Client: My target is the ferric uptake regulation protein from the PVC group: MGRLLEESKVRFDEYLRDKNLRRSARRDKVVDAFLRTERHLSIQELYDLVRKKDKDIGYATVARAVGLMTEAGLCREVDFGEGLTRYEHEYGHEHHDHLVCTGCGAFVEIYSPKLERLQAKLVEEHGYVEESHKLNIFGICPKCQKKQK

The starting nanobody, numbered sequentially along its chain, is: QVQLQESGGGLVQPGGSLRLSCAASGFTDSIKAVGWFRQAPGKEREFVAASIVGIPFSNYADSVKGRFTISTDNAKNTVYLQMNSLNSGDTAVYYCAALLLEGLPLTEPESYDYWGQGTQVTVSS

Folding the sequences together gives this model.
């Protein structure tokens, strides 16, 4: 985890140099906060997180940092169908939701924007700030179902 | 490339215990699951146990359930097989194997991409 964090920061610094953009201490705080959080974040949620450490941070600064991270390949937009754009890690991260067959151990990664939206809504309804999540669904695959009769 | 090296085999009396280790090196981030297999003289290689990287799930052959436990130490890139209550039927060469592709059954040797050289376990009669 620490090595991936540093590699991501190096990648972002390389992107800034390629675009002739200067470093910014406040942008660095935004990038650091995003990279340390392993969940889908809206710009508002990231802003709220960063504001805990830097009360003078502006929303526009956060929005621009997210835009730059997207261009640099550190994150991507995810649309859960509620009109609210969220951002997930792209560089070096994999989705953590899986179906697992308890009979033979076969497992597959699953991804559904609708499922991600429902998970995010439950977190919000309970007043939590999400830091990460994993979903494993255990069951019996079609092949193993036939063996059971 | 992924390299696997088993260790911990040896001679043990019936009812005894051994812990096998499988150290992984190379492109270890590509490993999705690790399995243990064994082969007795004159027999086909058979499934023993498997675990999935990052998922709290282990699969065991019926013949070893309750006696064997697979575990991992991700910091050392090492997978273990704790073998308790050993009997003569457990005598075999034990192999660890790494699986890189999702969706394949962990119980089948054909699902696995890389194999260790094996370690001999002998349960004296």
């Amino acid at each position: 985890m620490g090595r991936l964090l540093e590699e991501s920061k190096v990648r972002f610094d390389e992107y800034l140099r390629d675009k002739n953009l200067r470093r910014s201490a406040r942008r660095d705080k935004v990038v650091d906060a995003f990279l340390r959080t392993e969940r889908h974040l809206s710009i508002q949620e990231l802003y709220d997180l960063v504001r805990k450490k830097d009360k003078d941070i502006g929303y526009a600064t956060v929005a621009r940092a997210v835009g730059l991270m997207t261009e640099a390949g550190l994150c991507r937009e995810v649309d859960f169908g509620e009109g609210l754009t969220r951002y997930e890690h792209e560089y070096g991260h994999e989705h953590h939701d899986h179906l697992v067959c308890t009979g033979c151990g076969a497992f597959v990664e699953i991804y559904s924007p609708k499922l991600e939206r429902l998970q995010a809504k439950l977190v919000e309804e309970h007043g939590y700030v999400e830091e990460s999540h994993k979903l494993n669904i255990f069951g019996i695959c079609p092949k193993c179902q036939k063996k059971q009769k | 490339q992924v390299q696997l090296q088993e260790s911990g085999g040896g001679l043990v009396q019936p009812g005894g215990s051994l812990r096998l280790s499988c150290a992984a090196s190379g492109f270890t981030d590509s490993i999705k699951a690790v399995g243990w297999f064994r082969q007795a003289p004159g027999k086909e290689r058979e499934f023993v146990a498997a675990s999935i990287v990052g998922i709290p799930f282990s699969n065991y052959a019926d013949s070893v359930k309750g006696r064997f436990t697979i575990s991992t130490d991700n910091a050392k890139n090492t997978v273990y097989l704790q073998m308790n209550s050993l009997n003569s039927g457990d005598t075999a060469v034990y192999y660890c194997a790494a699986l890189l592709l999702e969706g394949l059954p962990l119980t089948e040797p054909e699902s696995y991409d890389y194999w260790g050289q094996g370690t001999q376990v002998t349960v004296s009669s």

Consultant: All structures and outcomes here come from computational prediction and are untested by experiment.

Client: What does K32L do? This CDR1 lysine rests against the target's F107.

Consultant: Predicted affinity is essentially unchanged, so the starting design remains the current lead. Leucine keeps the F107 contact, while the binder's A33 loses it. The lysine's charge seems to matter little in this pose.

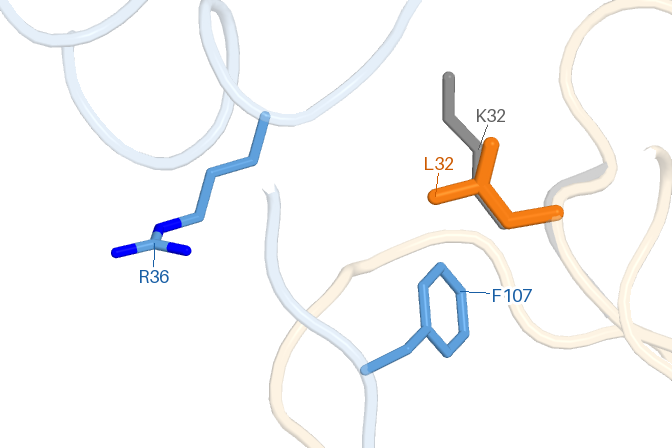
K32L near target R36 and F107, with the old binder laid onto the new pose; close-ups show old side chains gray, new ones orange and target residues blue. Dashes in these pictures mark polar contacts in a single prediction; the text counts only contacts that most of the models share.

Client: How about F57K+L99F? F57 in CDR2 covers the target's V100, T102, G105 and F138, and L99 in CDR3 touches its F107.

Consultant: That is a predicted loss, with no reliable placement on the target. A charge on a largely nonpolar patch could be responsible, as could a bulkier ring beside F107, but this variant cannot separate them.

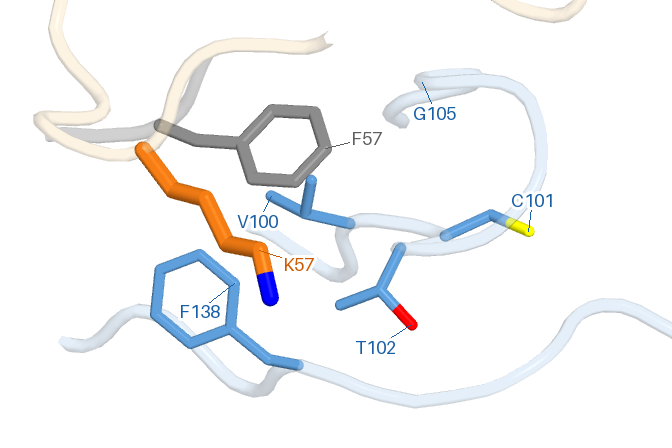
F57K laid onto the earlier pose, with target V100, C101, T102, G105 and F138.

Client: And I52T, at a CDR2 isoleucine that also meets the target's F107?

Consultant: Predicted affinity falls, and the binding position becomes uncertain. Threonine is smaller and more polar, so it probably covers the aromatic ring less well.

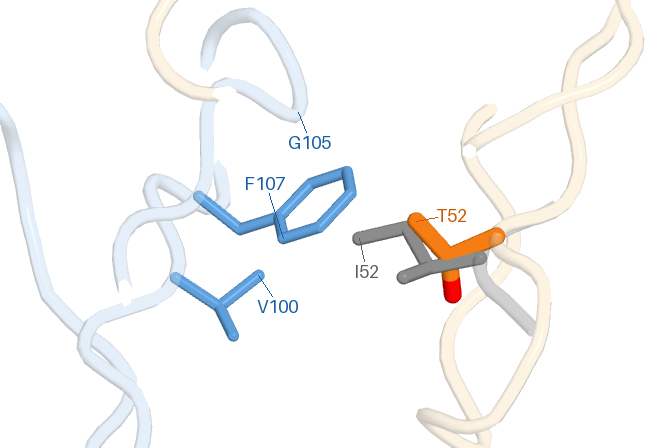
I52T beside target V100, G105 and F107.

Client: A33 in CDR1 touches that same target ring. What happens with A33F?

Consultant: The predicted effect is negative, and no dependable pose emerges. Several binder residues already surround F107, so a space that suits a methyl group may not hold a phenyl ring.

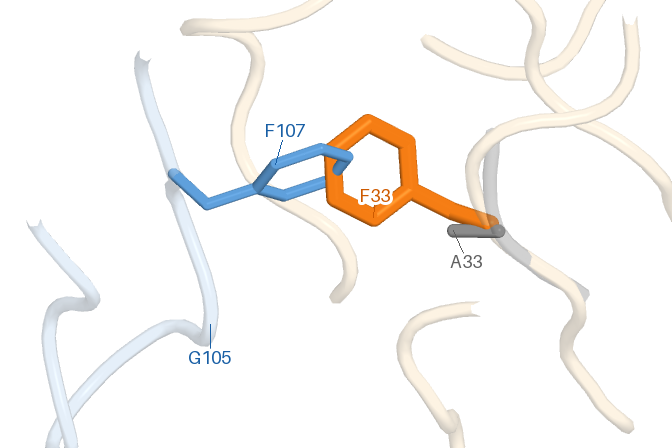
A33F laid onto the earlier pose, near target G105 and F107.

Client: What about G54N? This CDR2 glycine only grazes the target's K134.

Consultant: There is no appreciable predicted gain or loss, and the current lead stays. N54 makes a backbone hydrogen bond to K134, while the binder's E102 stops packing against the target's V108. The position appears to have room for a side chain without needing one.

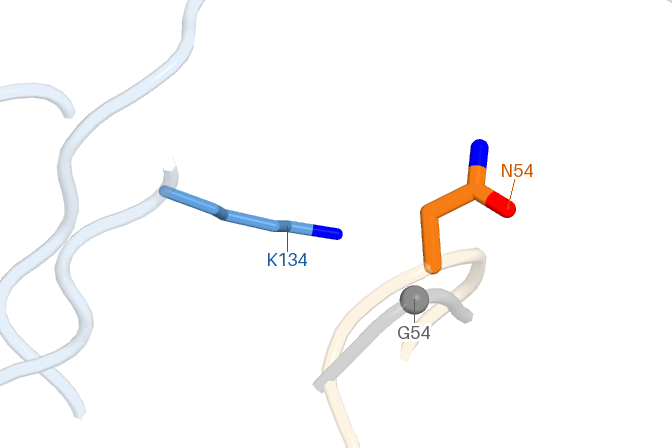
G54N next to target K134.

Client: Suppose F57K comes alone, replacing the ring over the target's V100, T102, G105 and F138?

Consultant: Predicted affinity drops, with no trustworthy pose, so this mutation is harmful even without L99F. Lysine likely cannot match the ring's broad nonpolar face, and burying its charge would be costly.

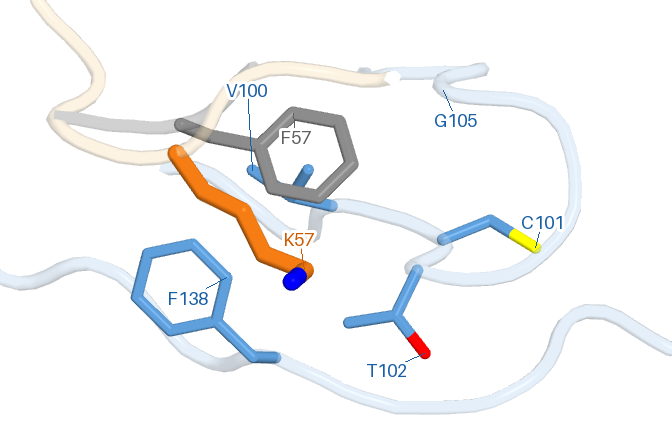
F57K alone, laid onto the earlier pose among target V100, C101, T102, G105 and F138.

Client: Consider I55Y+G103T+L104I. In CDR2, I55 sits against the target's H98, V100, N136 and F138. In CDR3, G103 forms a backbone hydrogen bond with the target's F107, and L104 brushes its A106.

Consultant: Together they give a predicted loss and an unresolved pose. Tyrosine may be too large for the isoleucine's site, or branched threonine may distort the backbone pairing. No single mutation can be blamed.

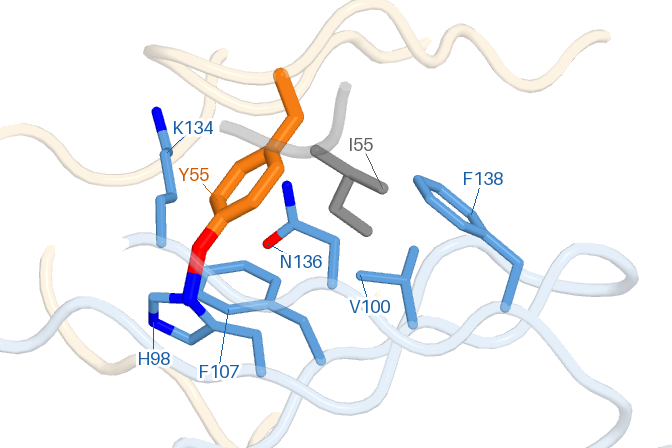
I55Y with target H98, V100, F107, K134, N136 and F138.

Client: What does L99W do to the leucine that leans on the target's F107?

Consultant: It lowers predicted affinity and leaves the complex poorly defined. As with A33F, the likely problem is too much bulk beside F107. That would also fit the earlier L99F variant, though F57K clouds that comparison.

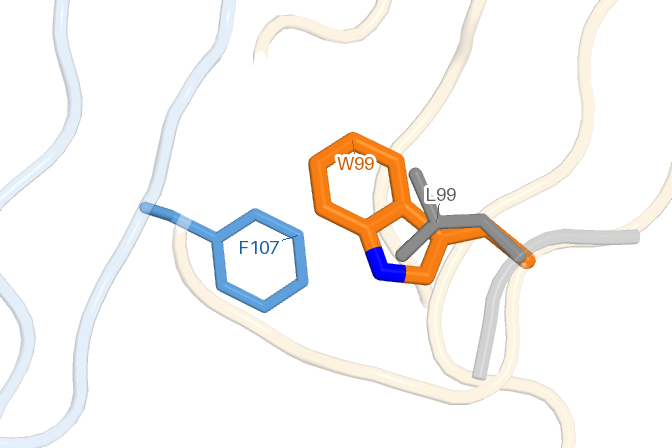
L99W beside target F107.

Client: How does E102N+L104E fare in CDR3? E102 touches the target's F107 and V108 and hydrogen-bonds to the backbone of E109, close to that residue's negative charge. L104 has only its faint contact with the target's A106.

Consultant: Predicted affinity rises, and this variant becomes the current lead. The pose shifts. N102 hydrogen-bonds with the target's R36 and E38 and packs against R36 and F107, while E104 forms a salt bridge with R36. Moving the negative charge away from a glutamate and toward an arginine plausibly helps, though neither mutation is isolated.

Elsewhere, the binder's F27 reaches the target's E45, and A33 loses F107. The binder's K32 now meets the target's E38 but also lies near the positive R39.

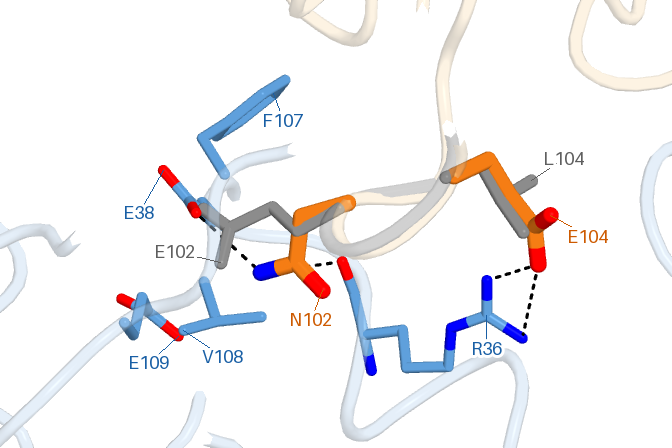
E102N+L104E with target R36, E38, F107, V108 and E109, the old binder laid onto the new pose.

Client: On that lead, what about D29N+K32S+I55V? D29 in CDR1 skims the target's R39. K32 touches the target's F107 and salt-bridges to E38, near R39, while I55 contacts its H98, V100, N136 and F138.

Consultant: The predicted effect is about neutral, so none is kept. N29 lightly touches the target's R39, H40 and F80. S32 retains only F107, shedding both the salt bridge and the repulsion, and V55 loses V100. Meanwhile the binder's A33, I52 and V53 pick up F107, V100 and R39, respectively. These changes may simply cancel.

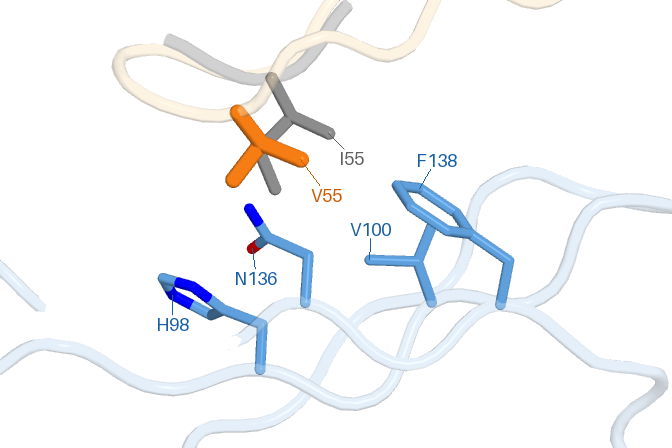
I55V against target H98, V100, N136 and F138.

Client: And F27V+G103N? F27 in CDR1 lies against the target's E45, and G103 pairs with the backbone of its F107.

Consultant: The result is a predicted loss, with a shifted pose. N103 keeps the backbone bond and adds contact with the target's V108, but V27 finds no stable partner. The binder's K32 also loses its packing on the target's E38, and its L100 leaves L49. Weaker packing along that side may be the cause, though either mutation could drive it.

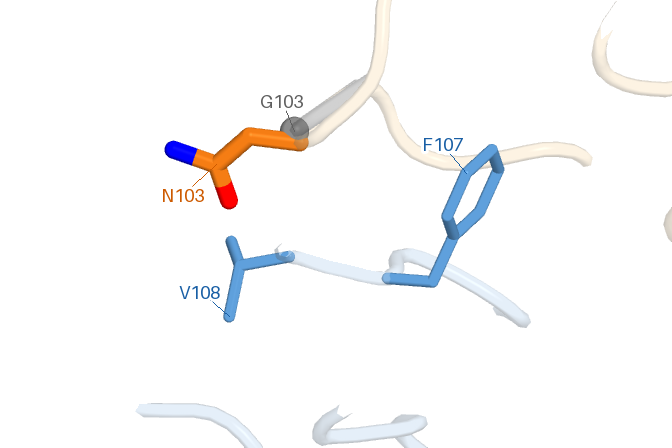
G103N near target F107 and V108, with the old binder laid onto the new pose.

Client: What comes of D29S, given that the aspartate has only a glancing contact with the target's R39?

Consultant: Predicted affinity falls, and the binder has no convincing placement. Lost attraction to the arginine is possible, but so marginal a contact does not really explain it.

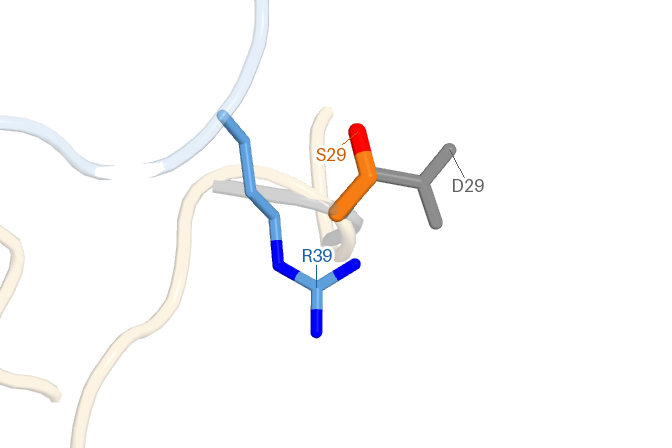
D29S laid onto the earlier pose, near target R39.

Client: What about K32L on the current lead? Here the lysine packs against the target's E38 and F107, with a salt bridge to E38 and R39 nearby.

Consultant: This time there is a large predicted gain, making it the current lead. Leucine keeps both packing contacts and carries no charge. Relieving the repulsion from R39 while preserving the packing probably outweighs the lost salt bridge. That fits the earlier variants: the starting pose showed no such repulsion, and serine, among other mutations, removed the charge but gave up E38. A mutation's value can depend on the pose it enters.

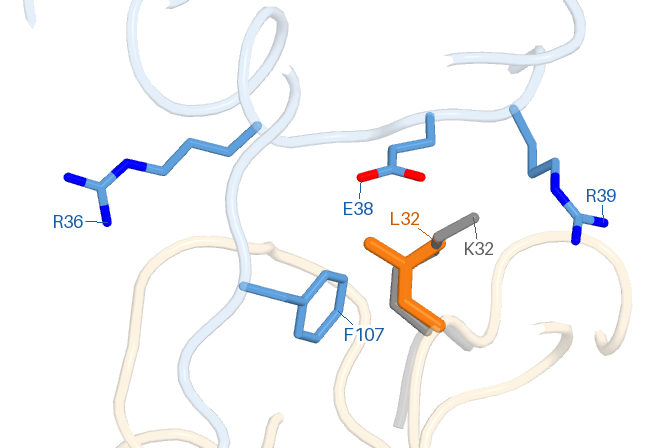
K32L among target R36, E38, R39 and F107.

Client: G54 now makes a backbone hydrogen bond to the target's K134. What does G54Y do?

Consultant: Predicted affinity holds roughly level, and glycine stays. Tyrosine trades the K134 bond for packing and a hydrogen bond with the target's E38, and the binder's S30 bonds to the backbone of its H40. As with G54N, new contacts need not bring a net benefit.

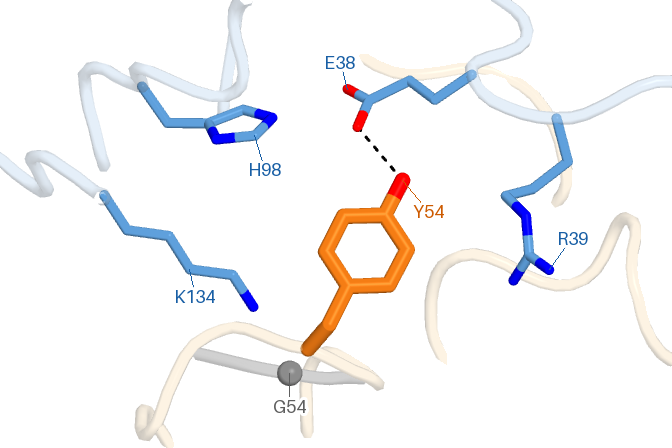
G54Y with target E38, R39, H98 and K134.

Client: How about D29S+S30G+D113N? In this lead, D29 has a backbone hydrogen bond to the target's R39, and S30 just reaches R39 and H40. D113 in CDR3 touches the target's L49 and has a backbone hydrogen bond to K52.

Consultant: The predicted effect is positive, and all three enter the current lead. S29 and G30 only brush R39, and N113 keeps L49 but loses the K52 bond. The binder's Q1 gains contact with the target's D48, and its E110 gains a backbone hydrogen bond to K53. A neutral amide may suit L49 better than a charge does, but the contacts give no clear explanation. D29S alone was unfavorable on an earlier lead, so it cannot be assumed to help here.

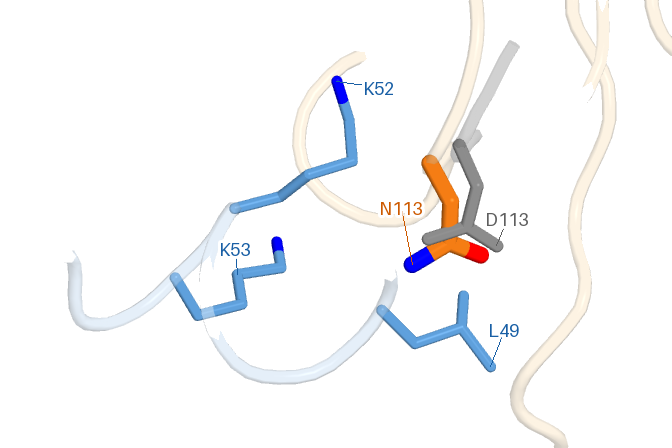
D113N near target L49, K52 and K53.

Client: What is the effect of F57N? The phenylalanine still spans the target's V100, T102, G105 and F138.

Consultant: Predicted affinity falls sharply, with no reliable pose. Asparagine is uncharged, so together with F57K this suggests that losing the large hydrophobic ring is itself the problem.

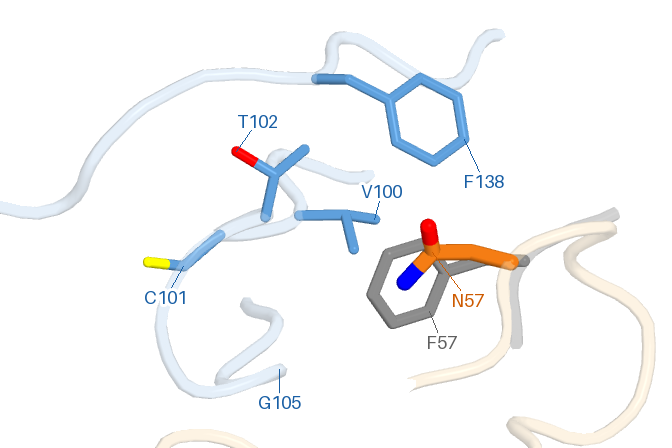
F57N with target V100, C101, T102, G105 and F138.

Client: And N102Q+G103I? N102 hydrogen-bonds to the target's R36 and E38 and packs against R36 and F107, while G103 holds its backbone bond to F107.

Consultant: A large predicted loss follows, and the pose is unsettled. Glutamine's extra length could misalign the hydrogen bonds, or isoleucine could strain the loop. Every variant replacing the binder's G103 fares worse, but each carries other mutations too.

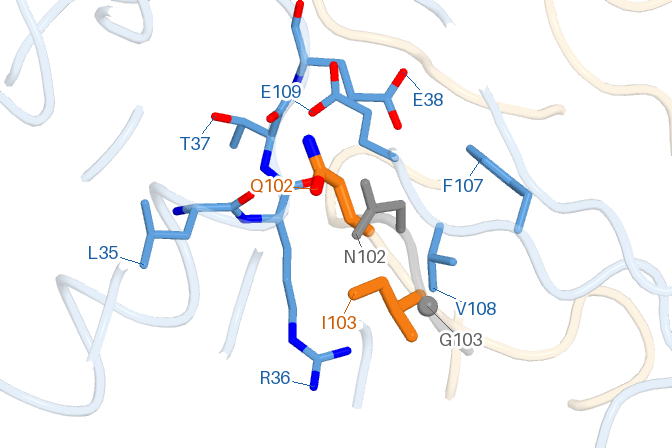
N102Q+G103I laid onto the earlier pose, with target L35, R36, T37, E38, F107, V108 and E109.

Client: What about G54L+F57S+L100P? G54 has its backbone bond to the target's K134, F57 covers V100, T102, G105 and F138, and L100 in CDR3 rests on the target's L49.

Consultant: The predicted effect is strongly negative, with no credible placement. F57S is a natural suspect given the other replacements there, though proline could also bend CDR3 away from L49. Position 54 has tolerated side chains before, but leucine's own effect is unknown.

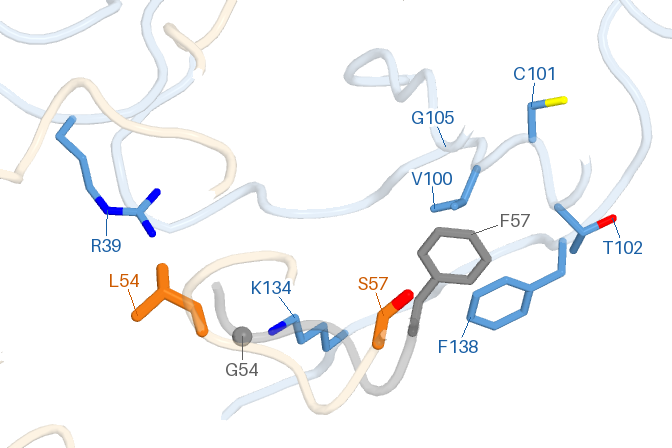
F57S and G54L laid onto the earlier pose, with target R39, V100, C101, T102, G105, K134 and F138.

Client: Which design is best overall?

Consultant: The one carrying D29S+S30G+K32L+E102N+L104E+D113N. Its predicted affinity is far above that of the start, and its interface is confidently modelled.

Its sequence is: QVQLQESGGGLVQPGGSLRLSCAASGFTSGILAVGWFRQAPGKEREFVAASIVGIPFSNYADSVKGRFTISTDNAKNTVYLQMNSLNSGDTAVYYCAALLLNGEPLTEPESYNYWGQGTQVTVSS

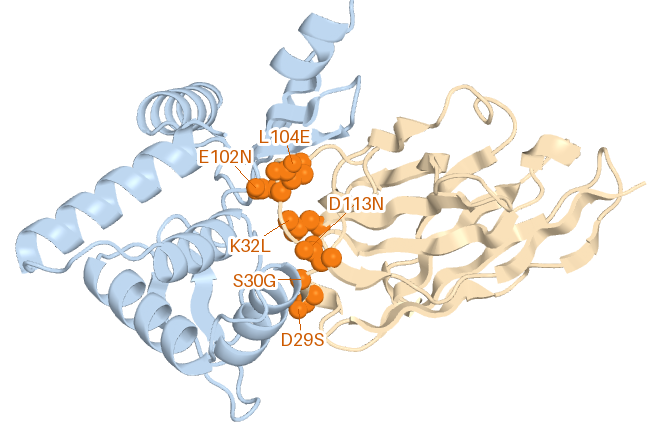
The final complex, with the target pale blue, the binder pale orange and the side chains that differ from the start as orange spheres.

Client: So what does this target want from a binder?

Consultant: The predictions favor a close hydrophobic fit on the target's strands. The binder's F57 and I55 cover the patch around the target's V100 and F138, with an aromatic ring preferred at 57 and an aliphatic side chain sufficing at 55. The binder's L32, I52 and L99 surround the target's F107, where medium-sized nonpolar side chains suit. The backbones of binder G103 and L106 pair with target F107 and C104, making glycine the safer choice at 103.

Around the target's R36, E38 and R39, the predictions favor asparagine at binder position 102 together with glutamate at 104, and an uncharged leucine at 32. The binder's F27, L100 and N113 extend the interface toward the target's E45 and L49, while position 54 is permissive.

They argue against polar replacements at binder positions 52 and 57, large rings at 33 and 99, and charges placed beside like charges on the target.